# Side-chain changes in a helical minibinder against ribosomal protein uL24

A surface that mixes exposed hydrocarbon with positive charge poses a double problem: a binder must cover the nonpolar patches while offering partners to the polar groups around them. The large ribosomal subunit protein uL24 from Mycoplasmatota presents such a site, with phenylalanine and valine on its strands and lysines in the adjoining loops. All structures here are predicted, and every effect on binding is a computed judgement of the modelled interface rather than a measurement.

Target sequence: MNVKTKLRKNDDVIVIAGAYKGQRGQILNLFPKTNKATVKGVNVVTKHKKPTQQDQKGGIDTFEAPIHLSNLALALNKGKNANNQTTKLRIDVRNDGKKVIRTRIAKKSGKAV

Starting binder, 64 residues: SDDDRAARLAELIMEMHPELQEMQAEVARTGSPAARRAYEAYVELFDAMIDMYHNMVKRLDDNQ

Co-folded model of the target and the binder:
């Protein structure tokens, strides 16, 4: 069962296990088939630029290596500090007579996120 | 799919990174011109793959 497929691009997450435990950032990309995601500023690798290429323009010279979704959790606090509280997620499915509405619910609070 | 290709490229980049570090250490240890040329060629490939990855991810974002 893939517990972390409920995470979405741009979610604010905290690394809860592994070498980068405690680091925080927004999800950049999700790779559901391998159960991995990239997180801004976490597990960063930089291009090895040659000295003669100092005027490179428009390029992105960093790469966030993918982290397994089991090592990530949605952060509850808005801000970047102090209370790195996390929650697991469940999907609430409701039918209002016209369409199916899927809502992501924080298990710790019971509130939609 | 494009998600699968991007994920595979990301994994390949991560496999190349420690190899680059080992090649850089070899150049530093030996001063070998041949080792330096091999390292610099691999760096160019590594950097190009990072560019390719970002282009692939950008296309995914633009198509969504």

The binder lays two helices across the target's F31, V45, F63 and P66, with acidic side chains reaching toward nearby lysines. Each candidate makes one change to the running best, which is initially the starting design.

## V to A at position 57

With V to A at position 57, the predicted association with the target deteriorates. The binder's V57, on helix 2, rests against target N29, whereas the alanine variant cannot be placed reliably. Valine's branched side chain may help seat this end of the helix, and it stays.

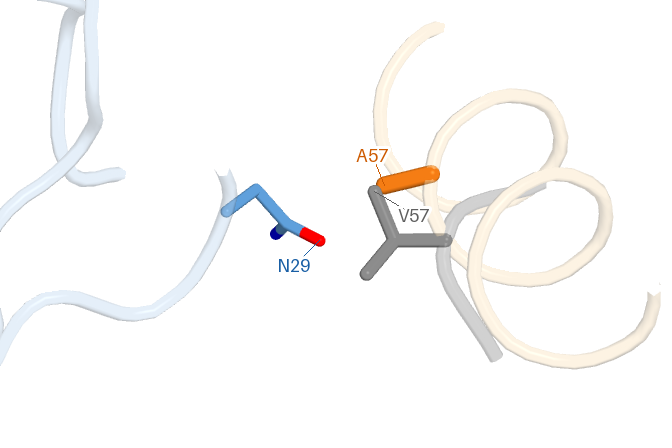
V to A at position 57 beside target N29, with the old side chain gray, the new one orange and target residues blue. Throughout, dashed lines are the polar contacts of just the one model drawn; the text goes by what most predictions agree on, which may be fewer bonds.

## A to M at position 7

The binder bearing A to M at position 7 outperforms the running best in the prediction. Alanine on helix 1 reaches only target F31, while methionine also meets T34, K36 and P66. Its long, flexible side chain plausibly fills space that a methyl group leaves open. The gain comes despite losses elsewhere, including the salt bridge from binder E11 to target K36, and M7 is carried forward.

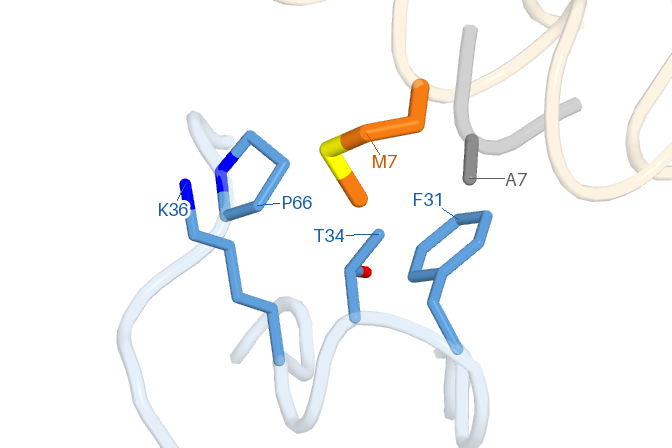
A to M at position 7, with target F31, T34, K36 and P66.

## D to Q at position 61

Against the target, the variant with D to Q at position 61 is computed to perform on par with the running best. Near the end of helix 2, aspartate forms a salt bridge with target K9; neutral glutamine merely grazes K9, L28 and N29. Either the bridge contributes little or other contacts compensate, such as the restored pairing of binder E11 with target K36. D61 remains.

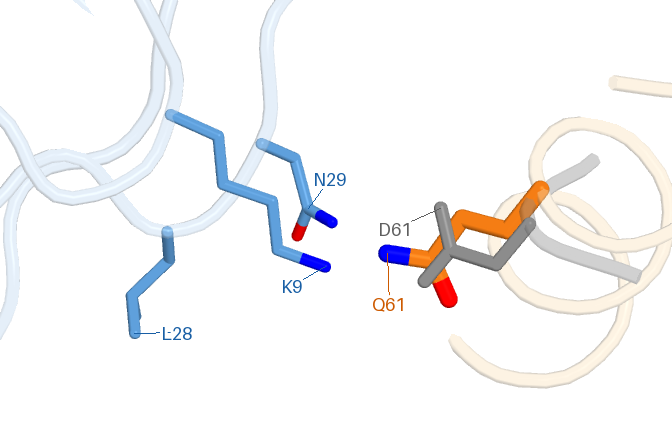
D to Q at position 61, with target K9, L28 and N29.

## Y to Q at position 53

Per the model, Y to Q at position 53 probably lowers affinity sharply. The tyrosine on helix 2 lies against target F31 and F63, and with glutamine no dependable binding arrangement emerges. A flexible amide is presumably a poor substitute for a broad ring against these phenylalanines. The change is discarded.

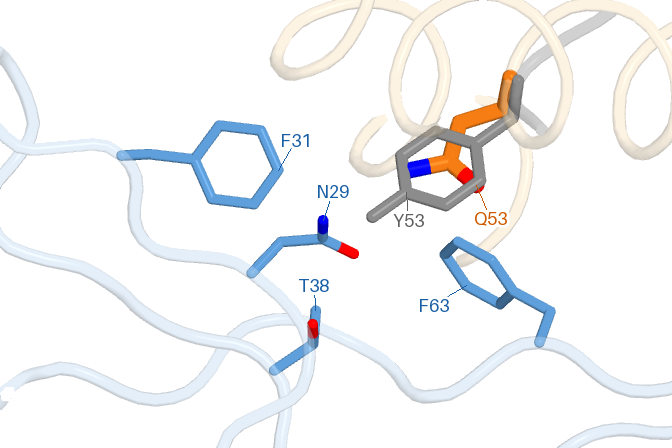
Y to Q at position 53, with the variant laid onto the earlier design's pose and target N29, F31, T38 and F63 drawn.

## A to M at position 10

Against the running best, A to M at position 10 is predicted to leave a poorer binder. Both residues touch target F63 and P66 from helix 1. Although helix 1 gains hydrogen bonds elsewhere, on helix 2 the binder's F46 leaves target V45 and its D47 loses a hydrogen bond to the H48 backbone. Extra bulk in an already snug spot may shift the binder, so A10 stays.

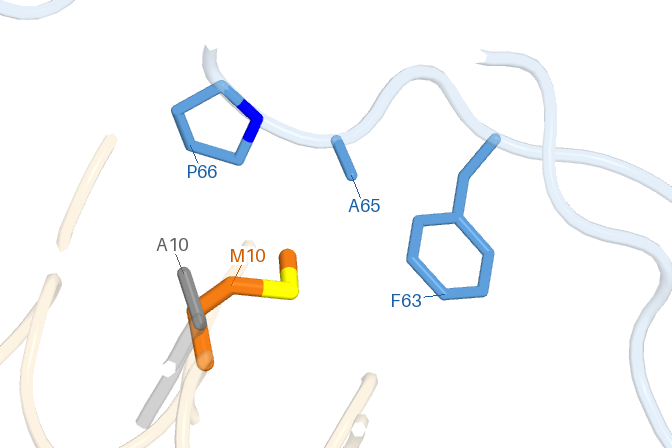
A to M at position 10, with target F63, A65 and P66.

## D to V at position 47

D to V at position 47, compared with the running best, is predicted to reduce affinity greatly. This helix 2 aspartate lies against target K47 and hydrogen-bonds to the backbone of H48 and K49. Valine's side chain cannot make such bonds and touches only target K50, while binder I50 and D51 both lose target K47. The aspartate appears to secure this loop and is retained.

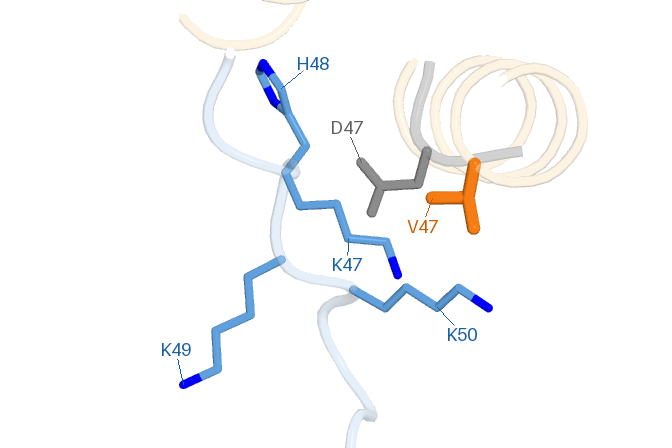
D to V at position 47, with target K47, H48, K49 and K50.

## D to E at position 3

With D to E at position 3, the modelled association improves. Aspartate at the start of helix 1 contacts target F31. Glutamate keeps that contact, lies along K33 and hydrogen-bonds to its backbone. Because the charge is unchanged, the reach of the extra methylene is the likely benefit. E3 joins M7 in the running best.

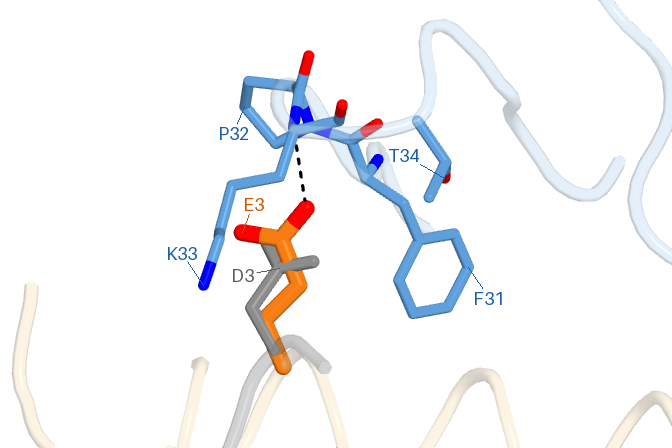
D to E at position 3, with target F31, P32, K33 and T34.

## D to E at position 4

The binder bearing D to E at position 4 is predicted to perform like the running best. The helix 1 aspartate forms a salt bridge with target K33, whereas glutamate only brushes T34. Meanwhile binder E3 gains hydrogen bonds to target T34, perhaps offsetting the loss. D4 is kept.

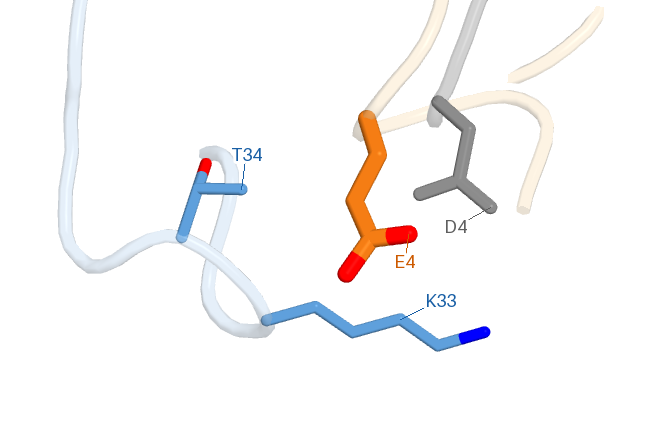
D to E at position 4, with target K33 and T34.

## Y to W at position 53

In the model, the variant with Y to W at position 53 performs better than the running best. Tryptophan preserves tyrosine's contacts with target F31 and F63 and extends to P66. Binder E3 also engages target T34 as binder D4 releases K33, but a similar exchange brought no gain in the previous candidate. The larger ring is therefore the likelier cause, consistent with the loss predicted for glutamine. W53 is carried forward.

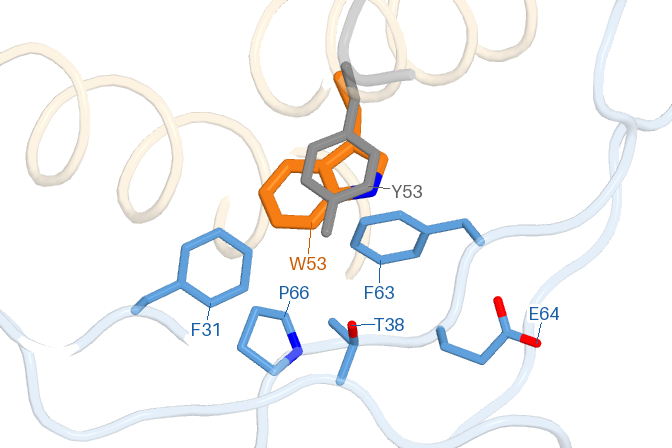
Y to W at position 53, with target F31, T38, F63, E64 and P66.

## A to I at position 6

Per the model, A to I at position 6 probably does not alter affinity. Alanine on helix 1 has no persistent target contact in the running best, while isoleucine reaches F31. Binder E3, M7 and W53 already meet that ring, so further coverage may add little. A6 remains.

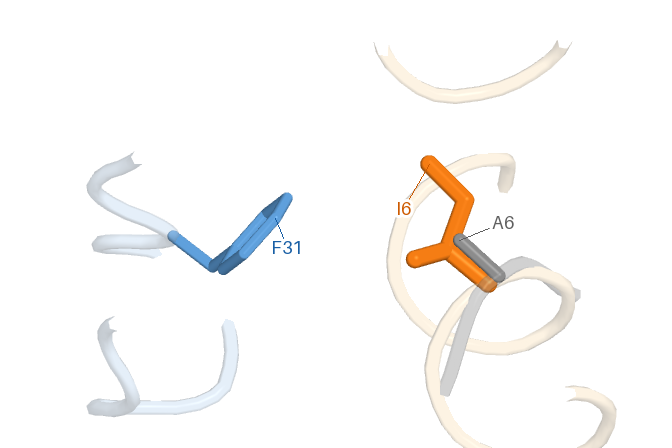
A to I at position 6, with target F31.

## E to D at position 40

E to D at position 40 is predicted to leave the binder essentially as strong as the running best. Glutamate on helix 2 rests against target K50, and the shorter aspartate makes no lasting contact. This peripheral interaction seems to matter little, and E40 stays.

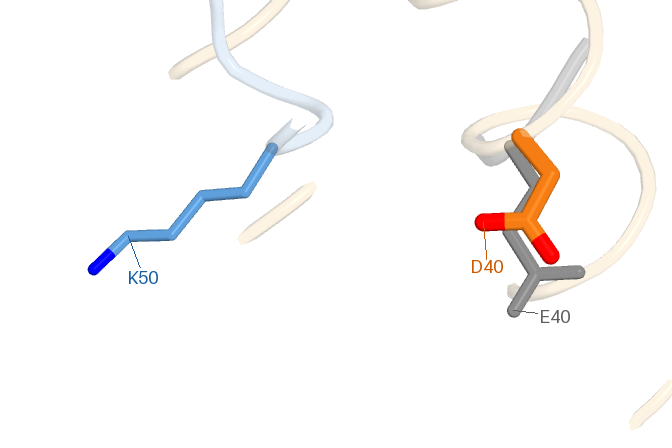
E to D at position 40, with target K50.

## Y to W at position 39

Y to W at position 39, compared with the running best, is expected to preserve affinity. The helix 2 tyrosine hydrogen-bonds to target H48. Tryptophan holds no regular contact, and binder L20 also leaves H48. Exposed contacts compete with water, which may explain why these are expendable. The change is not adopted.

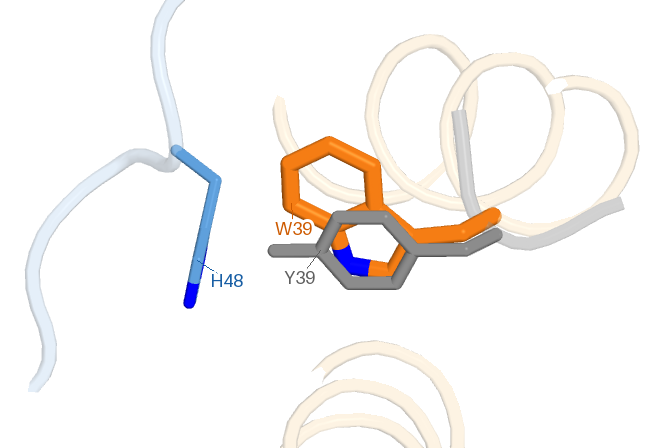
Y to W at position 39, with target H48.

## D to L at position 47

With D to L at position 47, the computed association weakens. Leucine gives up aspartate's hydrogen bonds to the target backbone and only skims target H48 and Q53. As with valine, binder I50 and D51 lose target K47. Both hydrophobic replacements thus suggest that this loop needs a hydrogen-bond acceptor, and D47 is kept.

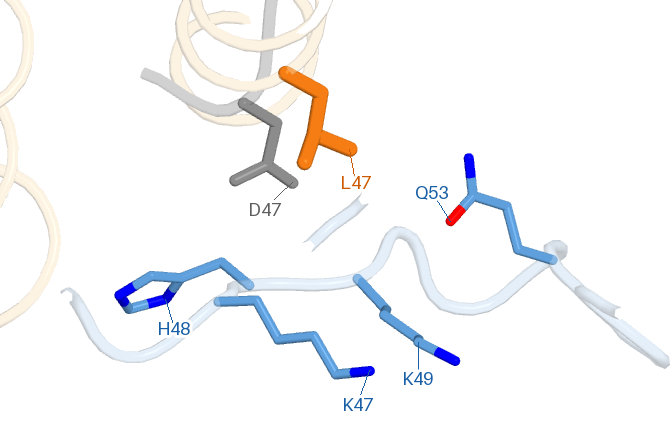
D to L at position 47, with target K47, H48, K49 and Q53.

## L to Y at position 60

The binder bearing L to Y at position 60 performs much like the running best in the model. Both side chains meet target F31 from the far end of helix 2, and binder W53 adds a contact with target T38 in the variant. An aromatic ring apparently offers no advantage here, so L60 remains.

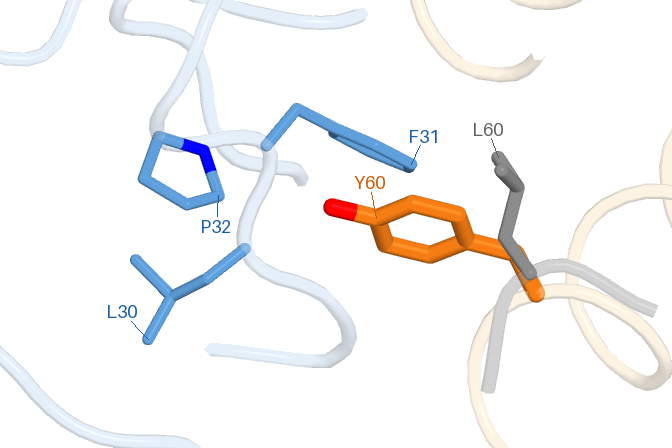
L to Y at position 60, with target L30, F31 and P32.

## D to A at position 62

The variant with D to A at position 62 is predicted to perform on par with the running best. Neither residue, at the tail of helix 2, maintains contact with the target, which probably explains why the charge can be removed without effect. D62 stays.

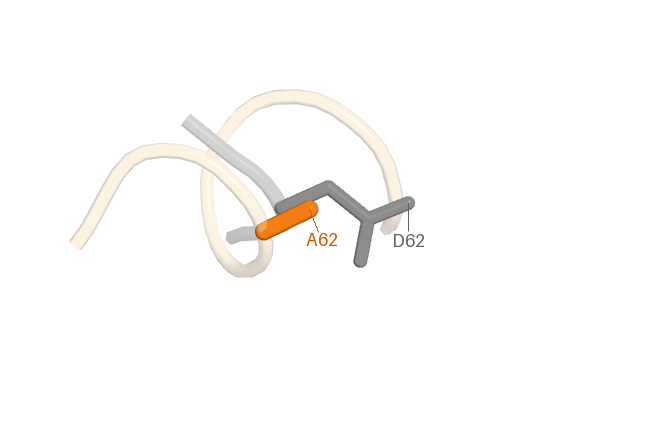
D to A at position 62, with no target residue close enough to be drawn.

## I to F at position 13

Per the model, I to F at position 13 probably lowers affinity by a large margin. Phenylalanine, like isoleucine, contacts target F63 from helix 1. However, binder A10 and M14 lose F63, and binder D47 loses its hydrogen bond to the target's H48 backbone. The bulky, rigid ring seems to hold its neighbours away from the surface. I13 is retained.

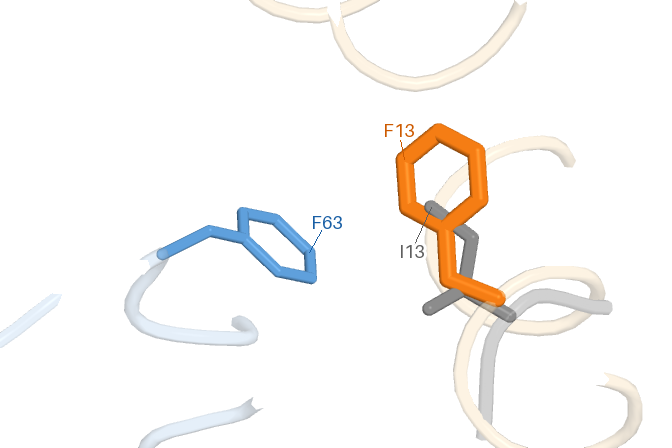
I to F at position 13, with target F63.

## H to N at position 17

Against the running best, H to N at position 17 is predicted to leave binding about unchanged. Asparagine keeps this helix 1 position's contact with target V45 and adds a hydrogen bond to H48. The new bond may only repay the cost of displacing water, and H17 remains.

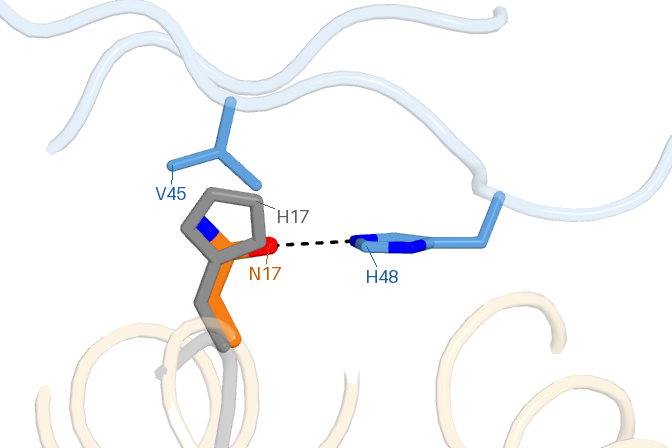
H to N at position 17, with target V45 and H48.

## E to Q at position 40

E to Q at position 40, compared with the running best, is predicted to preserve affinity. Glutamine matches glutamate in length but lacks its charge and does not sustain the contact with target K50. Together with the aspartate candidate, this suggests that the contact is dispensable. E40 is kept.

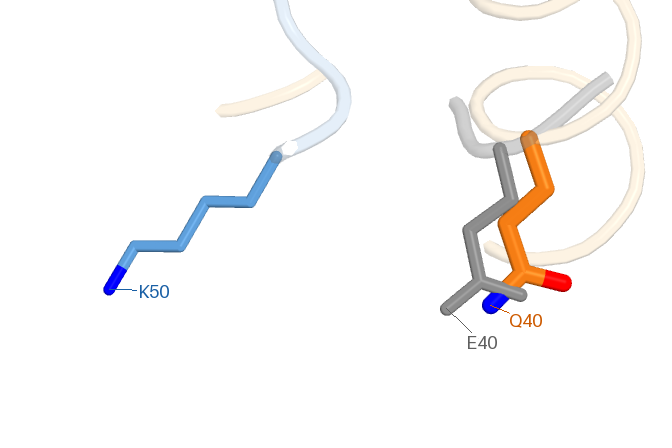
E to Q at position 40, with target K50.

## The resulting design

The best design combines D to E at position 3, A to M at position 7 and Y to W at position 53. Its interface is modelled with confidence, and it is predicted to bind far better than the starting design.

Final sequence: SDEDRAMRLAELIMEMHPELQEMQAEVARTGSPAARRAYEAYVELFDAMIDMWHNMVKRLDDNQ

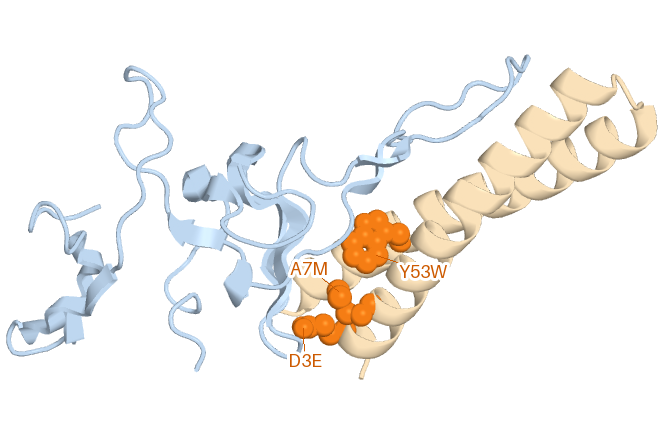
The whole final complex, with the target pale blue, the binder pale orange and side chains that differ from the start as orange spheres.

## What uL24 asks of a binder

The predictions favor broad coverage of the target's F31, F63 and P66, supplied by a large aromatic residue at binder position 53 and a long, flexible nonpolar one at position 7. Size must match the available room: alanine suits binder position 10, isoleucine position 13, and valine position 57 beside target N29.

At the target's loops, the predictions favor acidic side chains that reach the backbone. Binder D47 accepts hydrogen bonds from target H48 and K49, and binder E3 from target K33 and T34. The changes tried at binder positions 4, 6, 17, 39, 40, 60, 61 and 62 make little predicted difference, even when they add a contact or remove a salt bridge.

The changes to avoid, by these predictions, are replacing the binder's ring at position 53 with a smaller polar group, putting a hydrophobic residue at 47, trimming 57 to alanine, and crowding target F63 with extra bulk at 10 or 13.